Point mutations in a minibinder designed against ribonuclease 3

The target was ribonuclease 3 from Pseudomonadota.

Target sequence: MIEHRERLEKALGYRFSDGERLELALTHRSVSRRHNNERLEFLGDAQLSQIISTELFHRFTDAAEGQLTRMRASLVRGQTLAEVARELGLGEYLILGGGELKSGGHRRDSILADTLEALIGAMVIDGGEDACREVVLSWFEARLAAISPQSVRKDAKTRLQEWLQARKYELPVYGVLSISGQAPKQSFEVECELSGLKKTFRASGPSRRRAEQQAAEQALEWLEQTYE

Starting binder sequence: RRSRRSRRREYERWRREVNIIKKLRNAHRLFQITSKQVLAEVEDEYGADSPAYQALARRFEAASNAQLAVFQEVIRSFN

Nothing was measured in a laboratory: all structures were predicted, and each effect was judged from the computed interface.

Trial 1. The mutation R15F, in the binder's first helix, gave a poorer predicted binder than the starting design, which remained the template. Binder Arg15 had only grazed target Glu134, and the variant could not be placed reliably on the target. An aromatic ring may have suited this polar site badly, but so marginal a contact did not explain the loss.

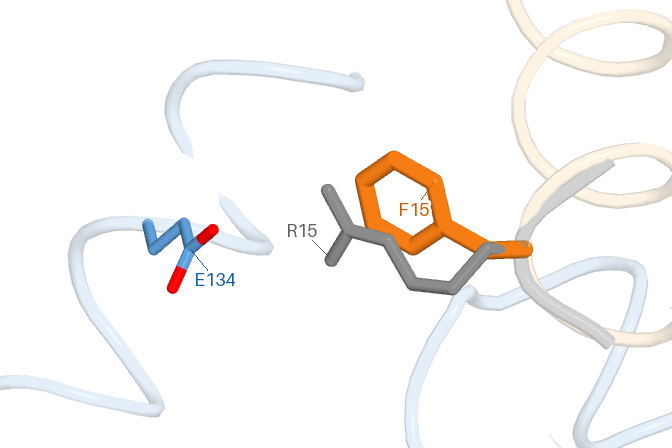
R15F near target Glu134, with the variant laid onto the template's pose, the old side chain in gray, the new one in orange and the target residue in blue. Throughout, dashed lines are the polar contacts of just the one model drawn; the text goes by what most predictions agree on, which may be fewer bonds.

Trial 2. Q54K, in the second helix, ranked level with the template and was not kept. Neither glutamine nor lysine made a consistent contact with the target here. Binder His28 and Gln72 lost their contacts with target Glu87, at no apparent cost.

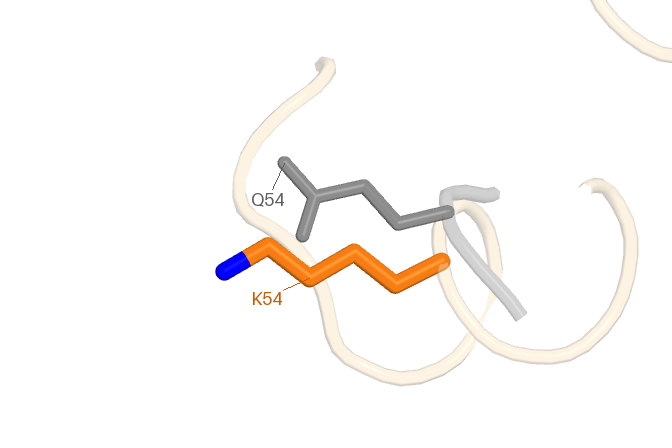
Q54K, with no target residue close enough to be drawn.

Trial 3. W14F was expected to leave affinity about the same, and the template was retained. Binder Trp14, in the first helix, had rested against target Glu9, Lys10, Tyr14 and Arg15. A smaller aromatic ring might have covered the same patch, but the variant's binding mode was too uncertain to tell.

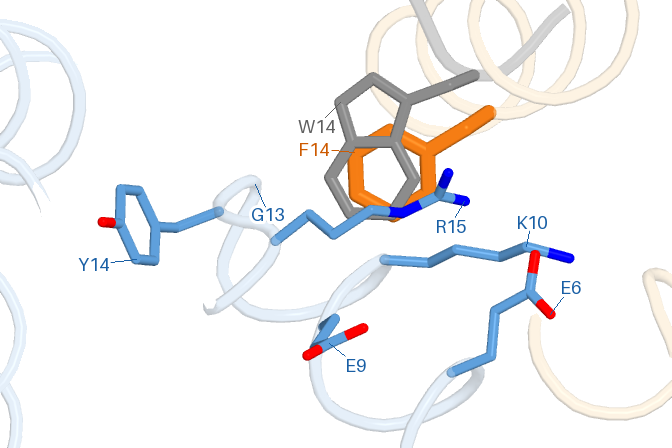
W14F with target Glu6, Glu9, Lys10, Gly13, Tyr14 and Arg15.

Trial 4. E43P was expected to reduce affinity and was discarded. Binder Glu43, late in the first helix, had formed a salt bridge with target Arg210, whereas the variant gave no dependable model of the complex. Proline removed the charge, but it also lacks the backbone amide hydrogen that a helix relies on, so it may have distorted this segment.

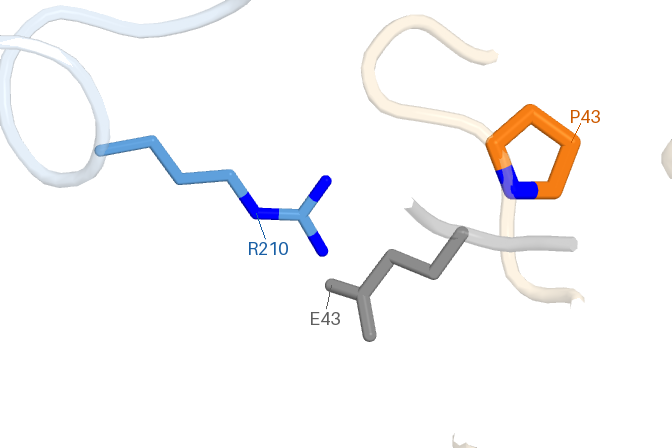
E43P near target Arg210, with the variant laid onto the template's pose.

Trial 5. R13N made no appreciable difference to the ranking and was not adopted. This first-helix position had no lasting target partner as either arginine or asparagine, which probably explained why its charge was dispensable.

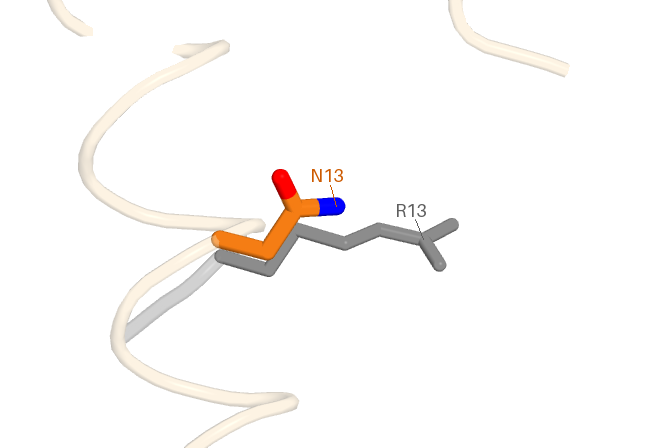
R13N, with the old binder laid onto the new pose and no target residue near enough to show.

Trial 6. G47D ranked lower, leaving the template unchanged. Binder Gly47 lay in the loop between the helices without a steady target contact, and the variant's placement was uncertain. Glycine can adopt backbone angles that are unfavorable for most residues, so aspartate may have strained the turn.

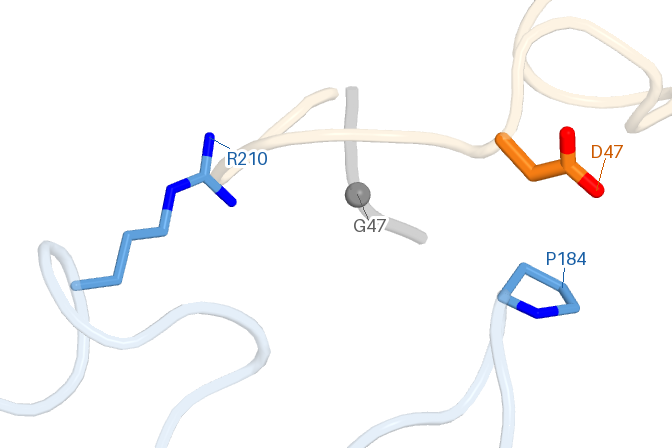
G47D near target Pro184 and Arg210, with the variant laid onto the template's pose.

Trial 7. R13K gave a comparable predicted binder and was not carried forward. Where arginine had made no persistent contact, binder Lys13 sat near the similarly charged target Lys10. Elsewhere, binder Ile75 came against target Arg7, while binder Lys22 lost its salt bridge with target Glu141. These changes may have been minor or may have offset one another.

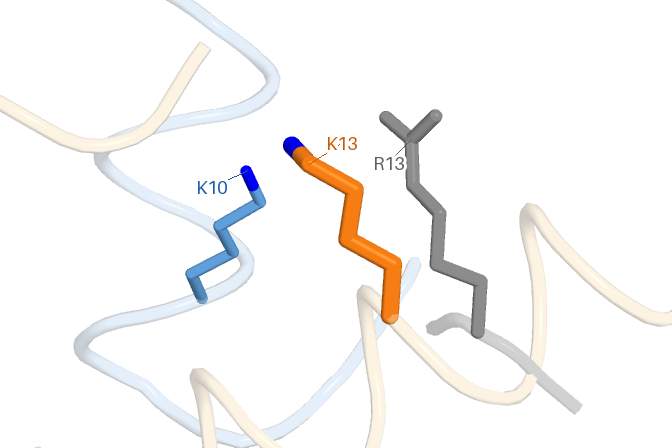
R13K with target Lys10.

Trial 8. E43V was expected neither to help nor to hurt, and the template stood. Valine gave up the salt bridge with target Arg210 and found no replacement. Binder Asn26 met target Glu141 as binder Lys22 lost its salt bridge to that residue, and binder His28 and Gln72 lost their contacts with target Glu87. Since the charge at position 43 was expendable, the earlier proline result more likely reflected a disturbed backbone.

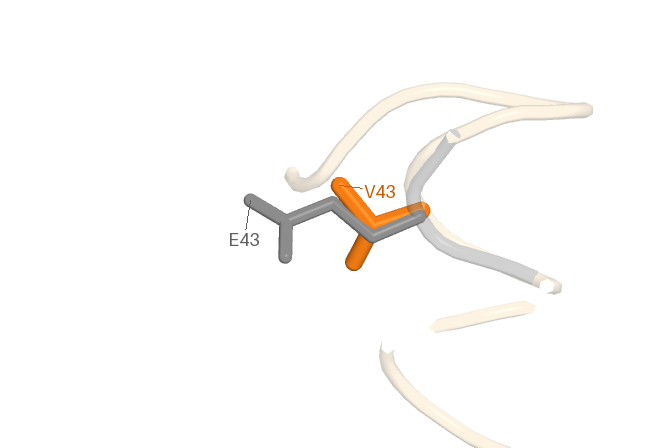
E43V, with the old binder laid onto the new pose and no target residue within drawing range.

Trial 9. R76L, near the end of the second helix, ranked about the same and was set aside. Binder Arg76 had paired with target Glu92 while lying against the like-charged target Arg7; leucine merely brushed the latter. Losing an attraction together with a repulsion may have evened out. Binder Lys22 also traded target Glu141 for target Ser138, and binder Ile21 and His28 lost contact with target Ala11 and Glu87, respectively.

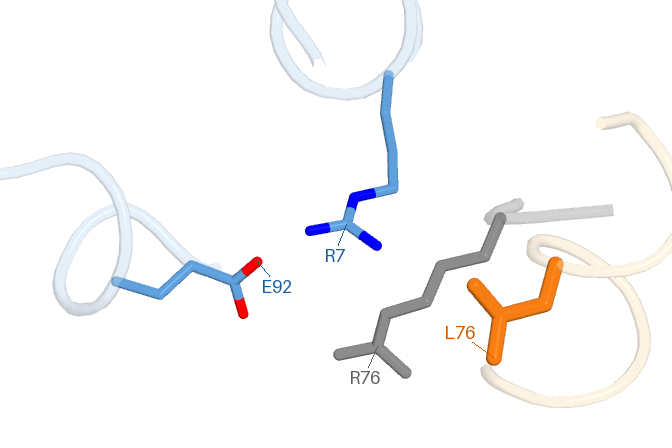
R76L with target Arg7 and Glu92.

Trial 10. The R25N variant was expected to be a weaker binder and was rejected. From the middle of the first helix, binder Arg25 had hydrogen-bonded to the backbone of target Ala11 and lain against target Glu87, Leu88 and Trp139. Asparagine was probably too short to span these residues, although no trustworthy pose was available to confirm this.

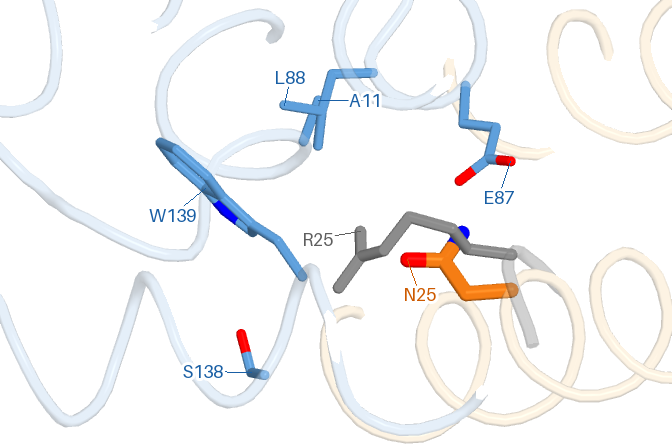
R25N near target Ala11, Glu87, Leu88, Ser138 and Trp139, with the variant laid onto the template's pose.

Trial 11. R76Y left predicted affinity essentially unchanged and was not kept. The complex was too uncertain to show whether tyrosine replaced the arginine's contacts with target Arg7 and Glu92. As with leucine, the result suggested that this binder position did not require a positive charge.

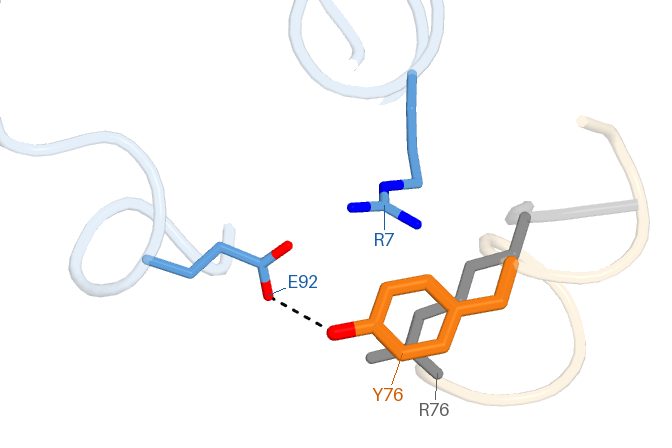
R76Y with target Arg7 and Glu92.

Trial 12. F71L, in the second helix, ranked far higher, and the variant became the template. Binder Phe71 had made no steady target contact, and leucine touched target Glu87 only lightly. Binder Ile75 settled against target Arg7, while binder Arg25 and Gln72 lost their hydrogen bonds to the backbone of target Ala11 and Glu87, respectively. These contacts did not account for so large a gain. The smaller side chain may have let the helices fit better against each other or against the target.

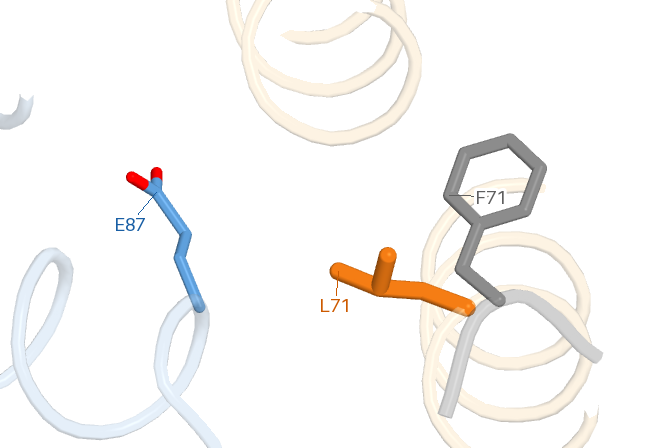
F71L with target Glu87.

Trial 13. Y11E was expected to enhance affinity and joined F71L in the template. Binder Tyr11, early in the first helix, had lacked a regular target partner, whereas glutamate formed a salt bridge with target Arg15. This charge pairing plausibly secured one edge of the interface. Binder Glu17 and Ile33 also gained packing against target Lys10 and Ala146, respectively, although binder Lys22 lost its salt bridge with target Glu141.

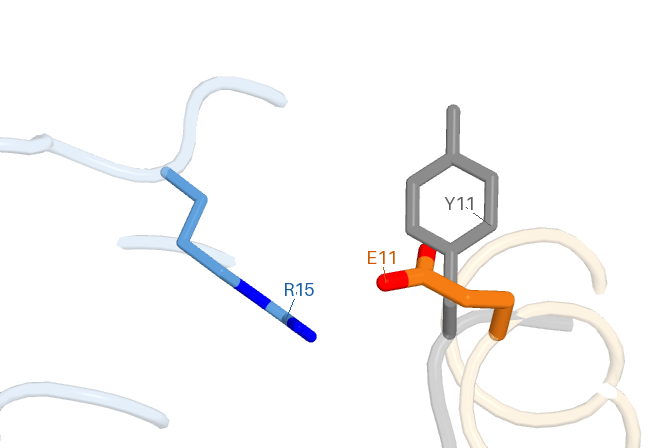
Y11E with target Arg15.

Trial 14. R29A, in the first helix, produced a better predicted binder and was added to the template. Binder Arg29 had formed salt bridges with target Glu83 and Glu87, but had also pressed against target Ala142 and the like-charged Arg143. Alanine only skimmed target Glu87, Ala142 and Arg143. Around it, binder His28 gained a hydrogen bond to target Glu87, binder Ile33 reached target Arg143, and binder Lys22 regained its salt bridge with target Glu141 as binder Asn26 lost a hydrogen bond there. Relief of crowding and repulsion may have outweighed the arginine's salt bridges.

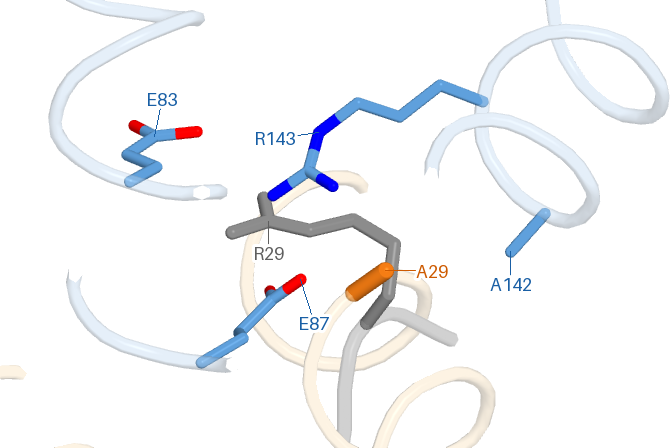
R29A with target Glu83, Glu87, Ala142 and Arg143.

Trial 15. V18W ranked on a par with the updated template and was not adopted. Binder Val18, in the first helix, had sat against target Lys10 and Gly13, while tryptophan lay on target Leu12 and Gly13. Binder Ile21 lost contact with target Ala11, and the salt bridge from binder Lys22 to target Glu141 disappeared. The larger ring seemed to redistribute contacts without a net benefit.

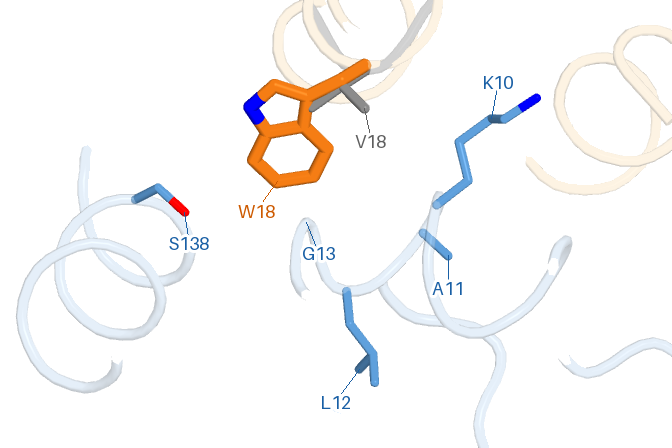
V18W with target Lys10, Ala11, Leu12, Gly13 and Ser138.

Trial 16. R76E was expected to have little effect on affinity, so the template kept its arginine. Glutamate still lay against target Arg7, now without a charge conflict, but the salt bridge with target Glu92 gave way to a close approach of negative charges. With oppositely charged target residues nearby, either charge at this position probably met both attraction and repulsion.

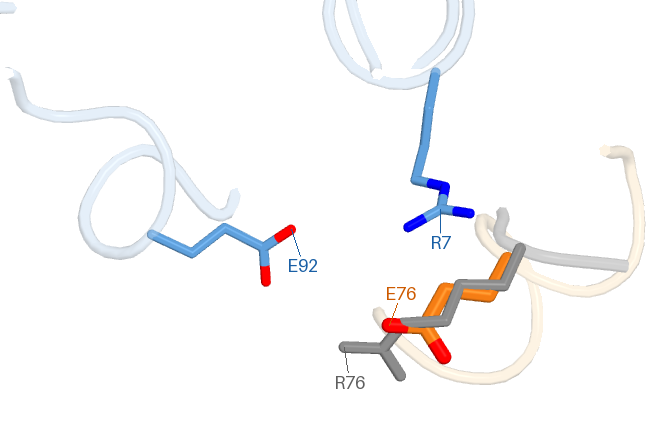
R76E with target Arg7 and Glu92.

Trial 17. A29Q was expected to hurt binding, and alanine was retained. In place of alanine's light contacts, glutamine hydrogen-bonded to target Glu87 and to the backbone of target Trp139 and Ala142, and packed against target Ala142 and Arg143. Binder Asn26 recovered its hydrogen bond to target Glu141, but binder Leu71 lost contact with target Glu87. Because neutral glutamine, like arginine, ranked below alanine, bulk at this site may have cost more than the added polar bonds returned.

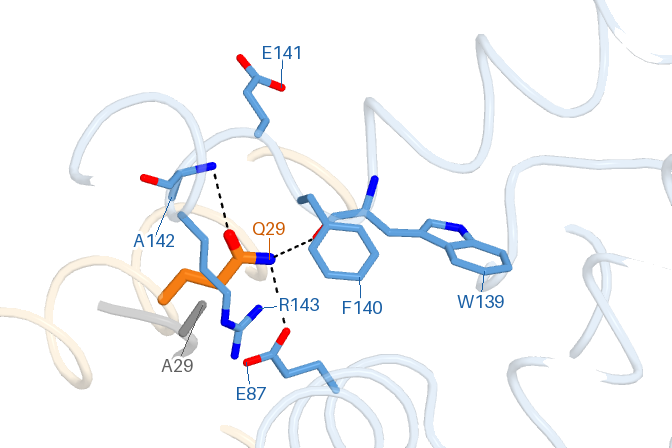
A29Q with target Glu87, Trp139, Phe140, Glu141, Ala142 and Arg143.

Trial 18. D44L, late in the first helix, gave a similar predicted binder and was not kept. Binder Asp44 had formed salt bridges with target Arg209 and Arg210. Leucine instead leaned on those arginines and made a hydrogen bond through its backbone to target Ser207, while binder Glu45 took up a salt bridge with target Arg210. The new packing and the neighboring acid may have compensated for the lost charge.

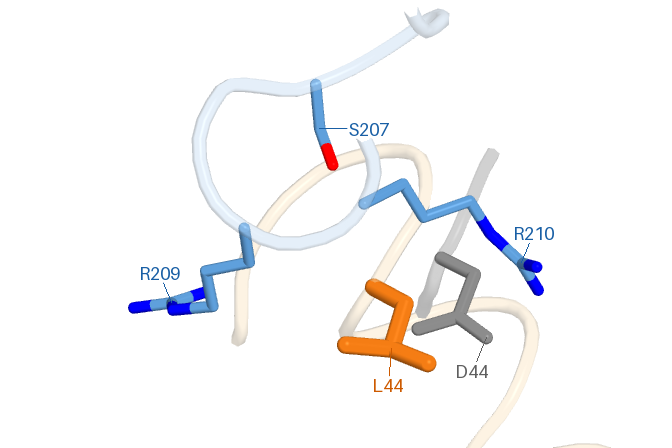
D44L with target Ser207, Arg209 and Arg210.

The best design overall carried F71L, Y11E and R29A. It ranked far higher than the starting design, and its interface was predicted with confidence.

Final binder sequence: RRSRRSRRREEERWRREVNIIKKLRNAHALFQITSKQVLAEVEDEYGADSPAYQALARRFEAASNAQLAVLQEVIRSFN

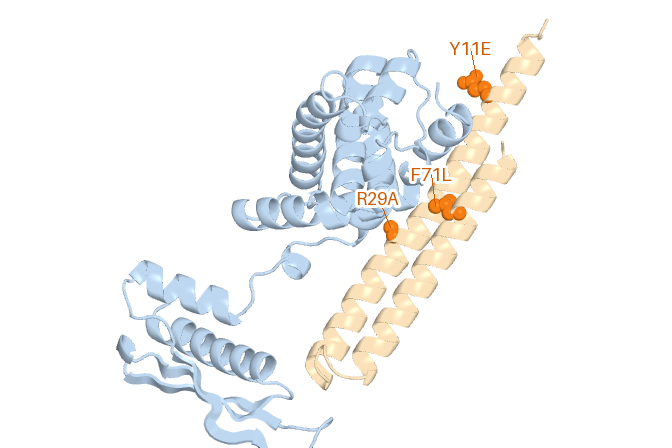
The final complex, with the target in pale blue, the binder in pale orange and the side chains changed by Y11E, R29A and F71L as orange spheres.

Against this target, the predictions favored a binder whose long first helix carried most of the interface. At one end, binder Glu11 and Glu17 paired with target Arg15 and Lys10, respectively, while hydrophobic binder Trp14, Val18 and Ile21 covered the surface around target Lys10. In the middle, the predictions preferred a long arginine to asparagine at binder position 25, which reached target Glu87, Leu88, Ser138 and Trp139, and a small alanine at position 29. Nearby, binder Lys22, His28 and Lys36 met target Glu141, Glu87 and Glu83, respectively, although these positions were not varied. Target Arg209 and Arg210 accepted either aspartate or leucine at binder position 44.

On the second helix, binder Leu68 and Leu71 lay against target Glu87 and binder Ile75 against target Arg7, with leucine strongly favored over phenylalanine at position 71. Binder positions 13, 54 and 76 tolerated the substitutions tried. The predictions disfavored long side chains at binder position 29, even when they added polar bonds, as well as phenylalanine at 15, proline within the helix at 43 and aspartate in place of the loop glycine at 47.